# Mutations in a minibinder against a Bdellovibrionota 2Fe-2S ferredoxin-type domain-containing protein

Target sequence: MPSVSISLNPDKPEEIQELEVELNQTIFDECEQKGIKLPHGCLAGSCGSCRIEVIEGSELLKPPSLIEQNTIDALKEEMIERYGEEFITGKEIRLSCRTRLINDGNVSFRPIK

Starting binder sequence: SNDLLEDVAEFIRVVQYRLKNGTSPKNMRDMIRMIRIVKKVLRKKLGIKEEPDEYDVDTMSEKELRKLLRKQTRKLKRLYNLYKAAQ

Here is the predicted structure of the unmutated complex.
Amino acid sequence: MPSVSISLNPDKPEEIQELEVELNQTIFDECEQKGIKLPHGCLAGSCGSCRIEVIEGSELLKPPSLIEQNTIDALKEEMIERYGEEFITGKEIRLSCRTRLINDGNVSFRPIK
Amino acid sequence: SNDLLEDVAEFIRVVQYRLKNGTSPKNMRDMIRMIRIVKKVLRKKLGIKEEPDEYDVDTMSEKELRKLLRKQTRKLKRLYNLYKAAQ
Repeated sequence: MPSVSISLNPDKPEEIQELEVELNQTIFDECEQKGIKLPHGCLAGSCGSCRIEVIEGSELLKPPSLIEQNTIDALKEEMIERYGEEFITGKEIRLSCRTRLINDGNVSFRPIK
Repeated sequence: SNDLLEDVAEFIRVVQYRLKNGTSPKNMRDMIRMIRIVKKVLRKKLGIKEEPDEYDVDTMSEKELRKLLRKQTRKLKRLYNLYKAAQ
């Protein structure tokens, strides 16, 4: 069964929310439908408020589209300017409102500021 | 990307939803900026000459942003339909 593991509280990384999800639905929509609140804004993939860090399972996700990738690039530039390049080194940034699980397995992620 | 048509269609659908139901000026500015990017990509794929966008979303009121977003969404939808028909 496809599923996601969500670390919502950065102070308690051991507190993981588990959720079965349908393939080819956005992570945001599956979480919302099932009562898990994720940060969000425009939901069009243009504002970056739904940003997450993928911890494991990125190979199970549909690659970023044009719209998502442009927003990811802008967010990374903003984060590098504010926090330095090392802040984003090794992090996979996605937008929960545009990210779809397309293969069976588990993806773990956390919202980021 | 390999799913450009679906990506743009979903984007247009959400923008139209937000125009009908309301959204913040910040979201409208972000959407207008994204429309500019997507139009440029679609024009390039269609072989159509670039047209300059002559607006600055950072200086516009909410009413002006809403009017501009409607106009730009219609332009994007026309380009999307042309691109779709050419595939």

All structures and binding effects described here come from computation, and none has been measured.

## Aspartate in place of Asn27 and Val41

The variant with aspartate in place of both Asn27 and Val41, in the binder's second helix, is favored by the calculation. Like their predecessors, Asp27 packs against target Cys42 and Asp41 against target Leu66. Binder Arg18 now also rests on Cys42. These small contact changes do not explain the gain or assign it to either mutation. Both are carried forward as the current lead.

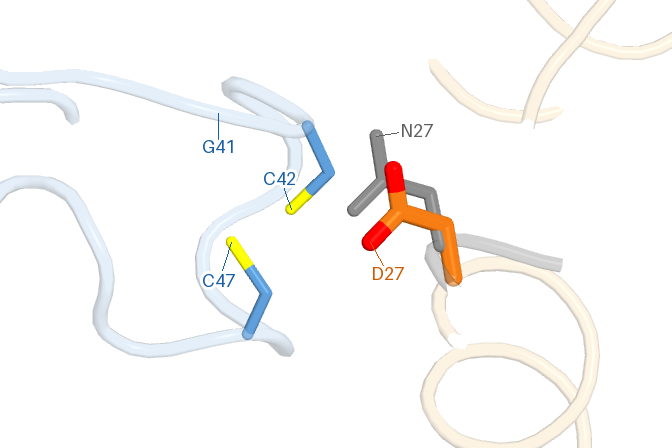
Aspartate in place of binder Asn27 near target Gly41, Cys42 and Cys47, with the old side chain gray, the new one orange and target residues blue. Each close-up shows one of several predicted models, with close polar atoms joined by dashes; a bond that most other predictions lack is treated as absent in the text.

## Isoleucine in place of Leu4, glutamine in place of Arg18

Isoleucine in place of Leu4 and glutamine in place of Arg18, both in the binder's first helix, leave predicted binding about the same. Ile4 preserves the hydrophobic contact with target Leu66. Gln18 retains arginine's hydrogen bond to the backbone of target Cys42, but not its packing there or its bond to target Gly41. The current lead stays.

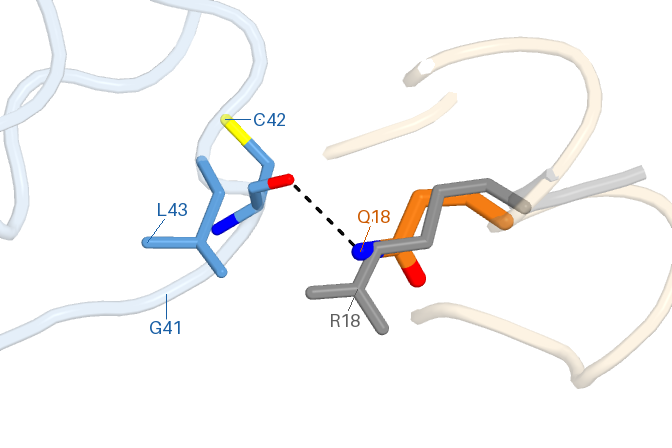
Glutamine in place of binder Arg18, with target Gly41, Cys42 and Leu43.

## Methionine in place of Phe11

Methionine in place of Phe11, in the binder's first helix, is predicted to diminish binding sharply. Phenylalanine lies against target Ala44 and Ile67, spanning a loop and a helix, whereas the variant cannot be placed reliably on the target. A flexible chain probably fills this space less well than a broad, rigid ring. Phe11 is retained.

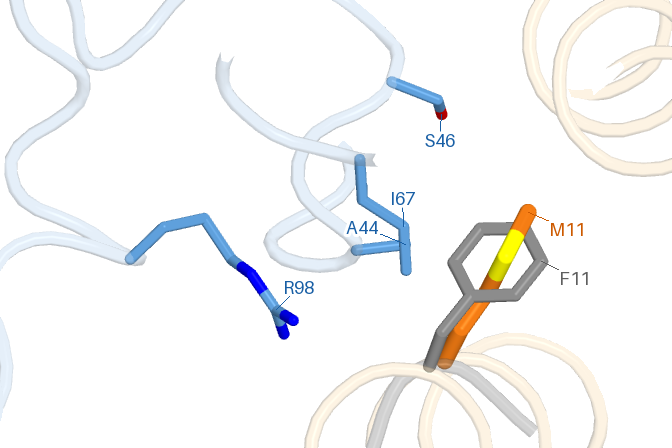
Methionine in place of binder Phe11, with target Ala44, Ser46, Ile67 and Arg98.

## Aspartate in place of Glu6

The calculation is essentially indifferent to aspartate in place of Glu6 in the binder's first helix. In the current lead, glutamate only grazes target Lys62, and the shorter aspartate makes no consistent target contact. There is apparently little to lose here, and the mutation is not adopted.

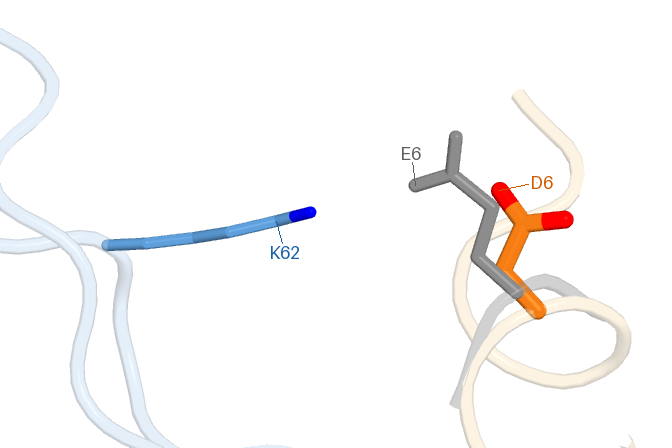
Aspartate in place of binder Glu6, with target Lys62.

## Leucine in place of Ile37, alanine in place of Val38

Leucine in place of Ile37 with alanine in place of Val38 is strongly disfavored by the calculation. The original second-helix residues pack against target Asn70 and Ile67, respectively, while the variant has no dependable binding mode. Alanine may leave Ile67 poorly covered, although the altered branching at position 37 could also matter. Neither is kept.

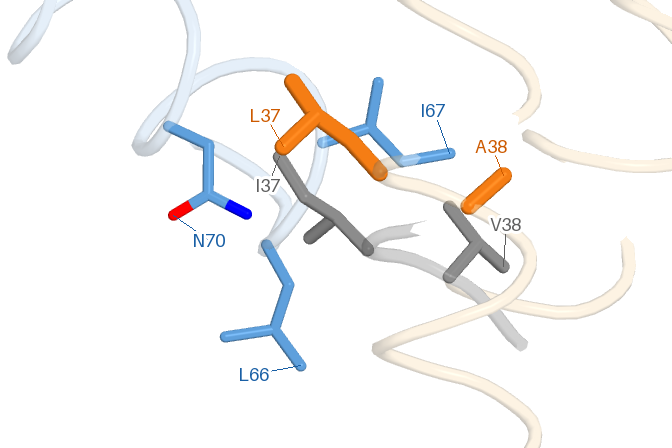
Leucine in place of binder Ile37 and alanine in place of Val38, with target Leu66, Ile67 and Asn70.

## Lysine in place of Leu4, isoleucine in place of Asp7

A large loss of binding is predicted for lysine in place of Leu4 with isoleucine in place of Asp7, both in the binder's first helix. In the current lead, Leu4 contacts target Leu66. Asp7 packs against target Ser65 and Ile67, hydrogen-bonds to Ser65, and engages target Arg98 through a salt bridge and a backbone hydrogen bond.

The variant's position on the target is uncertain. Isoleucine cannot reproduce the carboxylate's bonds, and lysine brings charge to a hydrophobic contact, so either could be responsible. Both are dropped.

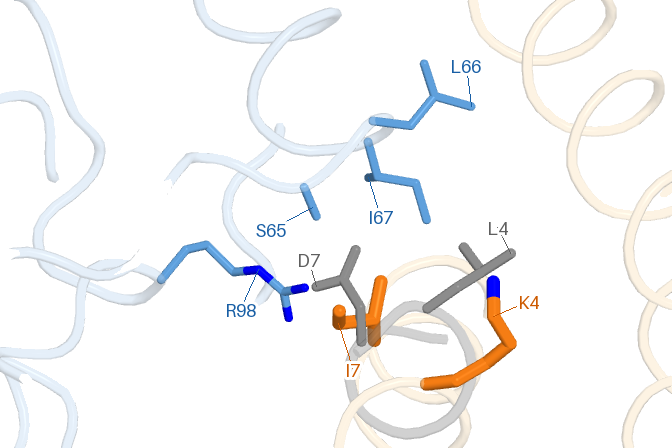
Lysine in place of binder Leu4 and isoleucine in place of Asp7, with target Ser65, Leu66, Ile67 and Arg98.

## Glutamine in place of Asp7, tryptophan in place of Asp27

Glutamine in place of Asp7 and tryptophan in place of Asp27, one in each of the binder's first two helices, are together heavily disfavored by the calculation. No reliable complex emerges. Glutamine lacks the charge that pairs with target Arg98, and tryptophan may be too bulky where aspartate meets target Cys42. Their effects cannot be separated here, and both aspartates remain.

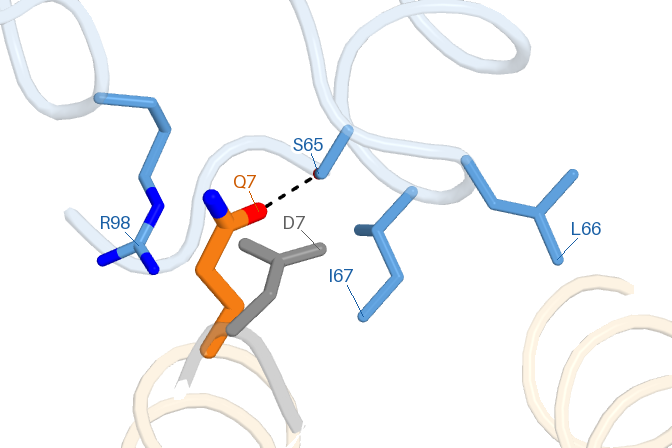
Glutamine in place of binder Asp7, with target Ser65, Leu66, Ile67 and Arg98.

## Serine in place of Asp7

On its own, serine in place of binder Asp7 is predicted to diminish binding. Serine merely brushes target Ser65 and Ile67, without aspartate's bonds to Ser65 and target Arg98. Farther along the helix, binder Arg18 loses its hold on target Gly41 and Cys42. A short, neutral side chain seems insufficient to anchor this helix, and the current lead is unchanged.

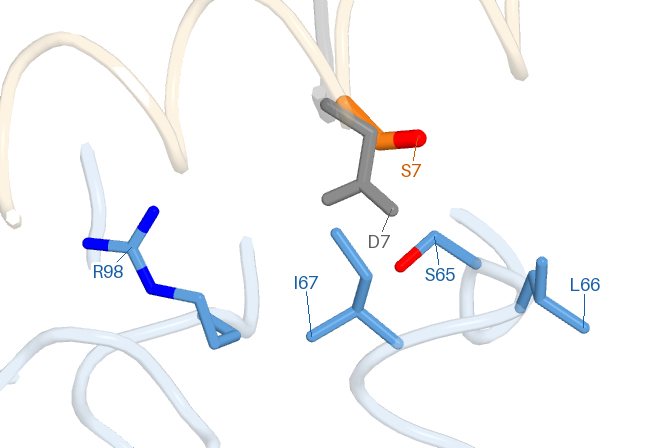
Serine in place of binder Asp7, with target Ser65, Leu66, Ile67 and Arg98.

## Serine in place of Asp7, phenylalanine in place of Met31

The calculation disfavors serine in place of binder Asp7 combined with phenylalanine in place of second-helix Met31. Phe31 packs against target Cys42 and Ala44, which methionine scarcely reaches. However, Ser7 again forfeits the bonds to target Ser65 and Arg98, and binder Arg18 loses part of its loop contact. The added packing apparently cannot compensate, and the pair is set aside.

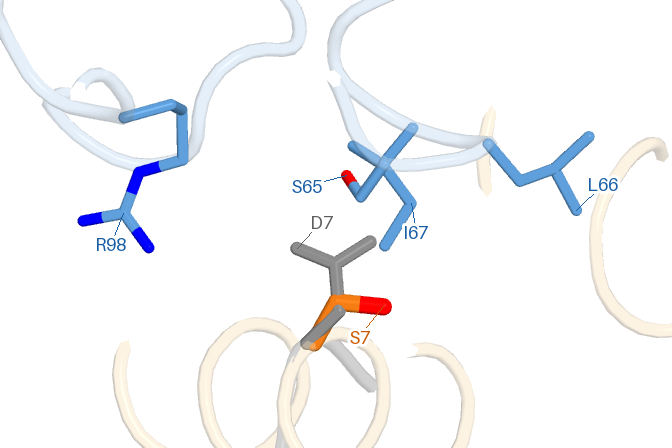
Serine in place of binder Asp7, beside target Ser65, Leu66, Ile67 and Arg98.

## Leucine in place of Glu10, valine in place of Asp41

Binding is predicted to diminish with leucine in place of Glu10, in the binder's first helix, and valine in place of Asp41, in its second. Leucine trades glutamate's salt bridges with target Arg98 and Arg100 for packing on Arg98. Valine contacts target Leu66, as aspartate does. The lost charge pairing is the likelier cause, though it is not isolated. Neither mutation is adopted.

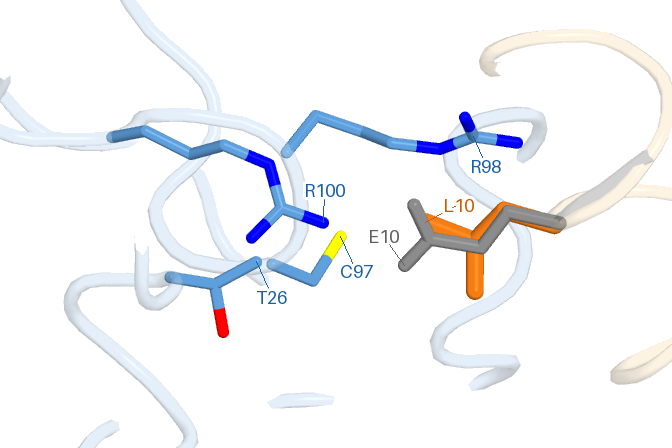
Leucine in place of binder Glu10, with target Thr26, Cys97, Arg98 and Arg100.

## Serine in place of Asp30

Serine in place of Asp30, in the binder's second helix, is predicted to boost binding. It preserves the packing against target Ser46 and Cys47 and adds a hydrogen bond to Ser46. Nearby, binder Asp27 gains a hydrogen bond to the backbone of target Cys42, and binder Met31 settles against target Ala44.

In exchange, binder Glu10 loses its salt bridge to target Arg98, and binder Arg18 its bonds to the target backbone. A small, neutral hydroxyl plausibly fits this loop better than a carboxylate. This variant becomes the current lead.

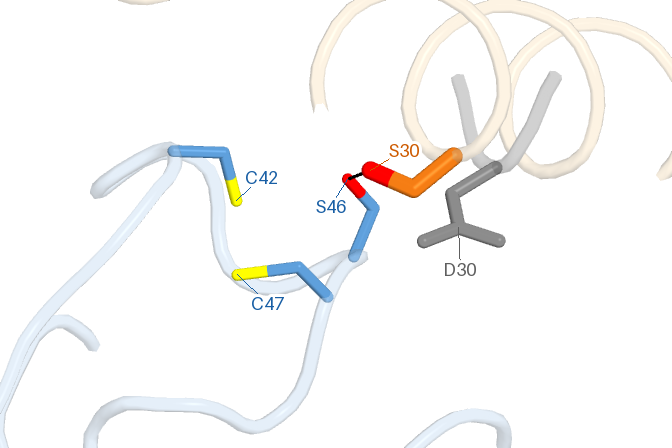
Serine in place of binder Asp30, with target Cys42, Ser46 and Cys47.

## Tyrosine in place of Ser30, tryptophan in place of Val38

Tyrosine in place of Ser30 with tryptophan in place of Val38 is predicted to diminish binding greatly. In the current lead, these compact second-helix residues meet the target at Ser46 and Cys47, and at Ile67, respectively. The variant finds no convincing placement, perhaps because one or both rings crowd the interface. It is discarded.

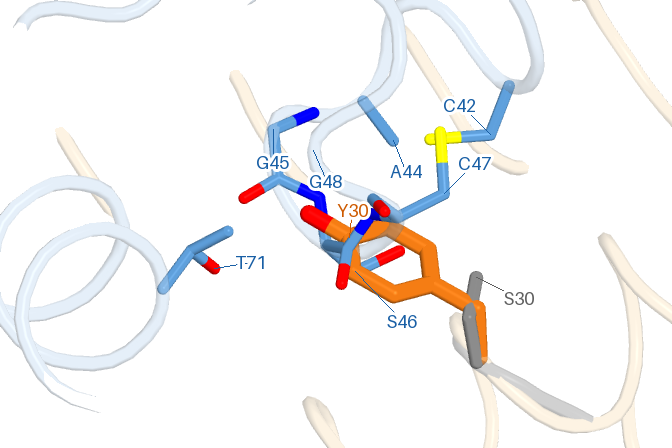
Tyrosine in place of binder Ser30, with the variant overlaid on the earlier design's pose, near target Cys42, Ala44, Gly45, Ser46, Cys47, Gly48 and Thr71.

## Alanine in place of Asp3, glutamine in place of Met31

Alanine in place of Asp3, near the binder's N-terminus, and glutamine in place of Met31, in its second helix, are jointly disfavored by the calculation. Ala3 loses the salt bridge to target Lys62, and polar Gln31 only skims the target loop where methionine packs against Ala44. Either loss could account for the result, which comes despite binder Arg18 regaining its backbone bonds to target Gly41 and Cys42. The current lead stands.

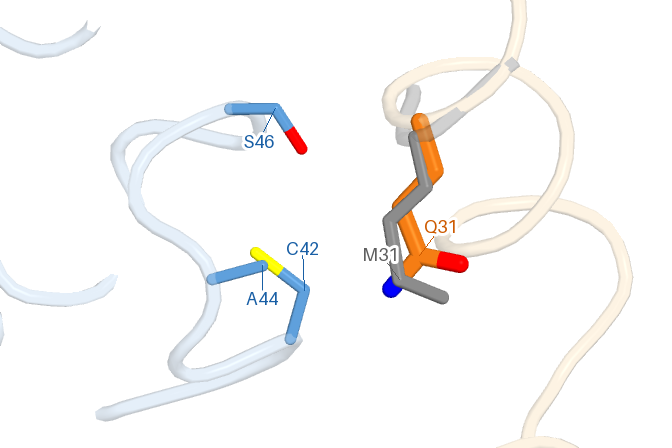
Glutamine in place of binder Met31, with target Cys42, Ala44 and Ser46.

## Lysine in place of Arg18, asparagine in place of Asp27

Predicted binding hardly changes with lysine in place of binder Arg18 and asparagine in place of binder Asp27. Lys18 packs against target Cys42, with which arginine has only marginal contact in the current lead. Asn27 stays against Cys42 but loses the hydrogen bond to its backbone. The changes may offset each other, or both may be minor. Neither is carried forward.

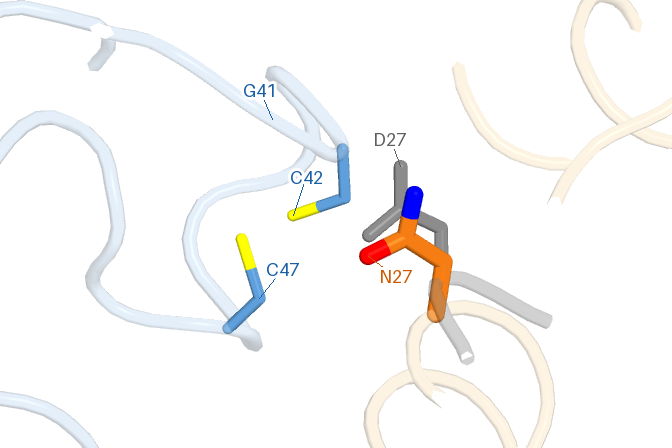
Asparagine in place of binder Asp27, with target Gly41, Cys42 and Cys47.

## Leucine in place of Ser30, histidine in place of Met34

The calculation strongly disfavors leucine in place of Ser30 with histidine in place of Met34, a turn apart in the binder's second helix. Leu30 still packs against target Ser46 and Cys47 but cannot hydrogen-bond through its side chain. His34 keeps methionine's packing on target Ser46 and Ile67 and adds hydrogen bonds to target Ser46, Asn70, Thr71 and the Ile67 backbone.

Meanwhile, binder Asp7 loses contact with Ile67, and binder Asp27 loses its bond to target Cys42. The new bonds may not repay the cost of burying a polar ring, or leucine may displace the helix. Both mutations are dropped.

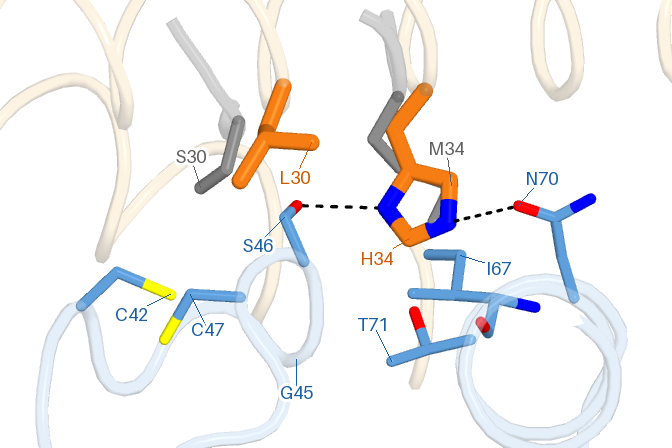
Leucine in place of binder Ser30 and histidine in place of Met34, with target Cys42, Gly45, Ser46, Cys47, Ile67, Asn70 and Thr71.

## Glutamine in place of Arg18, valine in place of Asp41

Glutamine in place of binder Arg18, together with valine in place of binder Asp41, is favored by the calculation. Gln18 hydrogen-bonds to the backbone of target Cys42, where arginine sits only loosely. Val41 restores the starting residue and gives target Leu66 a nonpolar partner. Each mutation has appeared earlier in a different pairing without a gain, so context may matter and neither can be credited alone. Both enter the current lead.

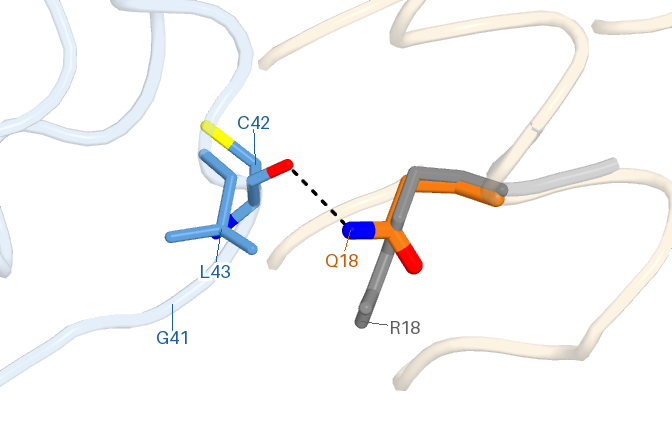
Glutamine in place of binder Arg18, beside target Gly41, Cys42 and Leu43.

## Glutamine in place of Asp7

As a single mutation, glutamine in place of binder Asp7 is predicted to diminish binding. Gln7 keeps the packing on target Ser65 and the hydrogen bond to the backbone of target Leu66, but loses the bond to Ser65 and the contacts with target Ile67 and Arg98. Binder Glu10 picks up a salt bridge to Arg98, while binder Leu4 comes away from Leu66. As with serine, a neutral polar group seems unable to replace the carboxylate. Asp7 stays.

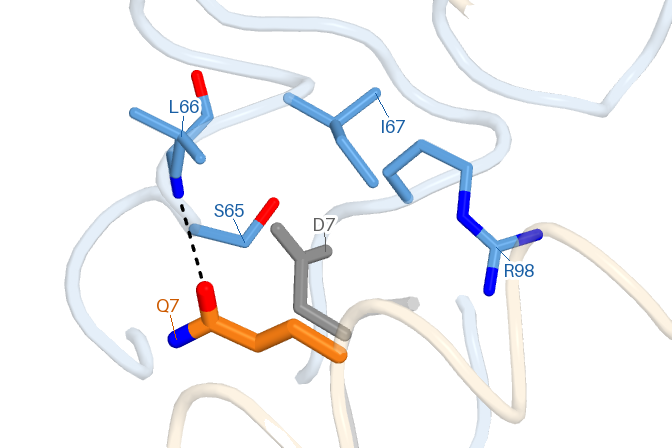
Glutamine in place of binder Asp7, beside target Ser65, Leu66, Ile67 and Arg98.

## The resulting design

The best design overall has glutamine in place of Arg18, aspartate in place of Asn27 and serine in place of Asp30, with position 41 back to valine. Its interface is modelled with confidence, and it is predicted to bind far better than the starting design.

Final binder sequence: SNDLLEDVAEFIRVVQYQLKNGTSPKDMRSMIRMIRIVKKVLRKKLGIKEEPDEYDVDTMSEKELRKLLRKQTRKLKRLYNLYKAAQ

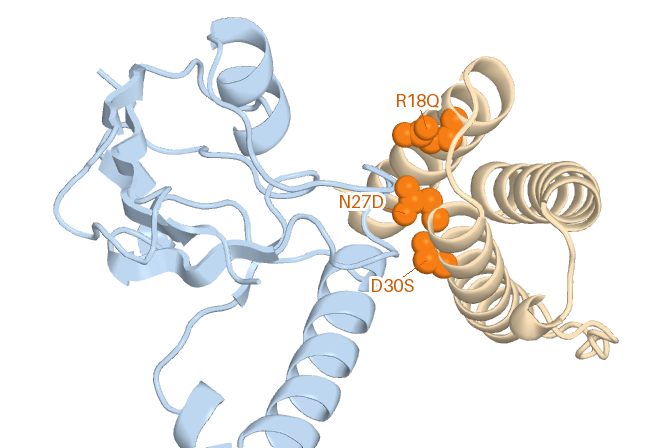
The whole final complex, with the target pale blue, the binder pale orange and side chains that differ from the start as orange spheres.

## What the predictions favor against this target

On the binder's first helix, the predictions favor aspartate at position 7, bonding to target Ser65, Arg98 and the Leu66–Ile67 backbone, and phenylalanine at 11, covering target Ala44 and Ile67. Single mutations support both. Paired mutations suggest keeping glutamate at 10, facing target Arg100.

Along the target loop from Gly41 to Cys47, modestly sized polar residues are favored. The evidence is clearest for binder Ser30 against target Ser46. Binder Gln18 and Asp27 reach the Cys42 backbone, although alternatives are tolerated. Nonpolar binder residues complete the interface: Val14 and Met31 on that loop, Met34 and Val38 on target Ile67, and Leu4 and Val41 on target Leu66.

The predictions argue against removing the charge at binder position 7 or the ring at 11. Less certainly, since these mutations come in pairs, they discourage bulky residues at 27, 30 and 38, alanine at 38, and polar replacements for Met31 or Met34, even when these add hydrogen bonds.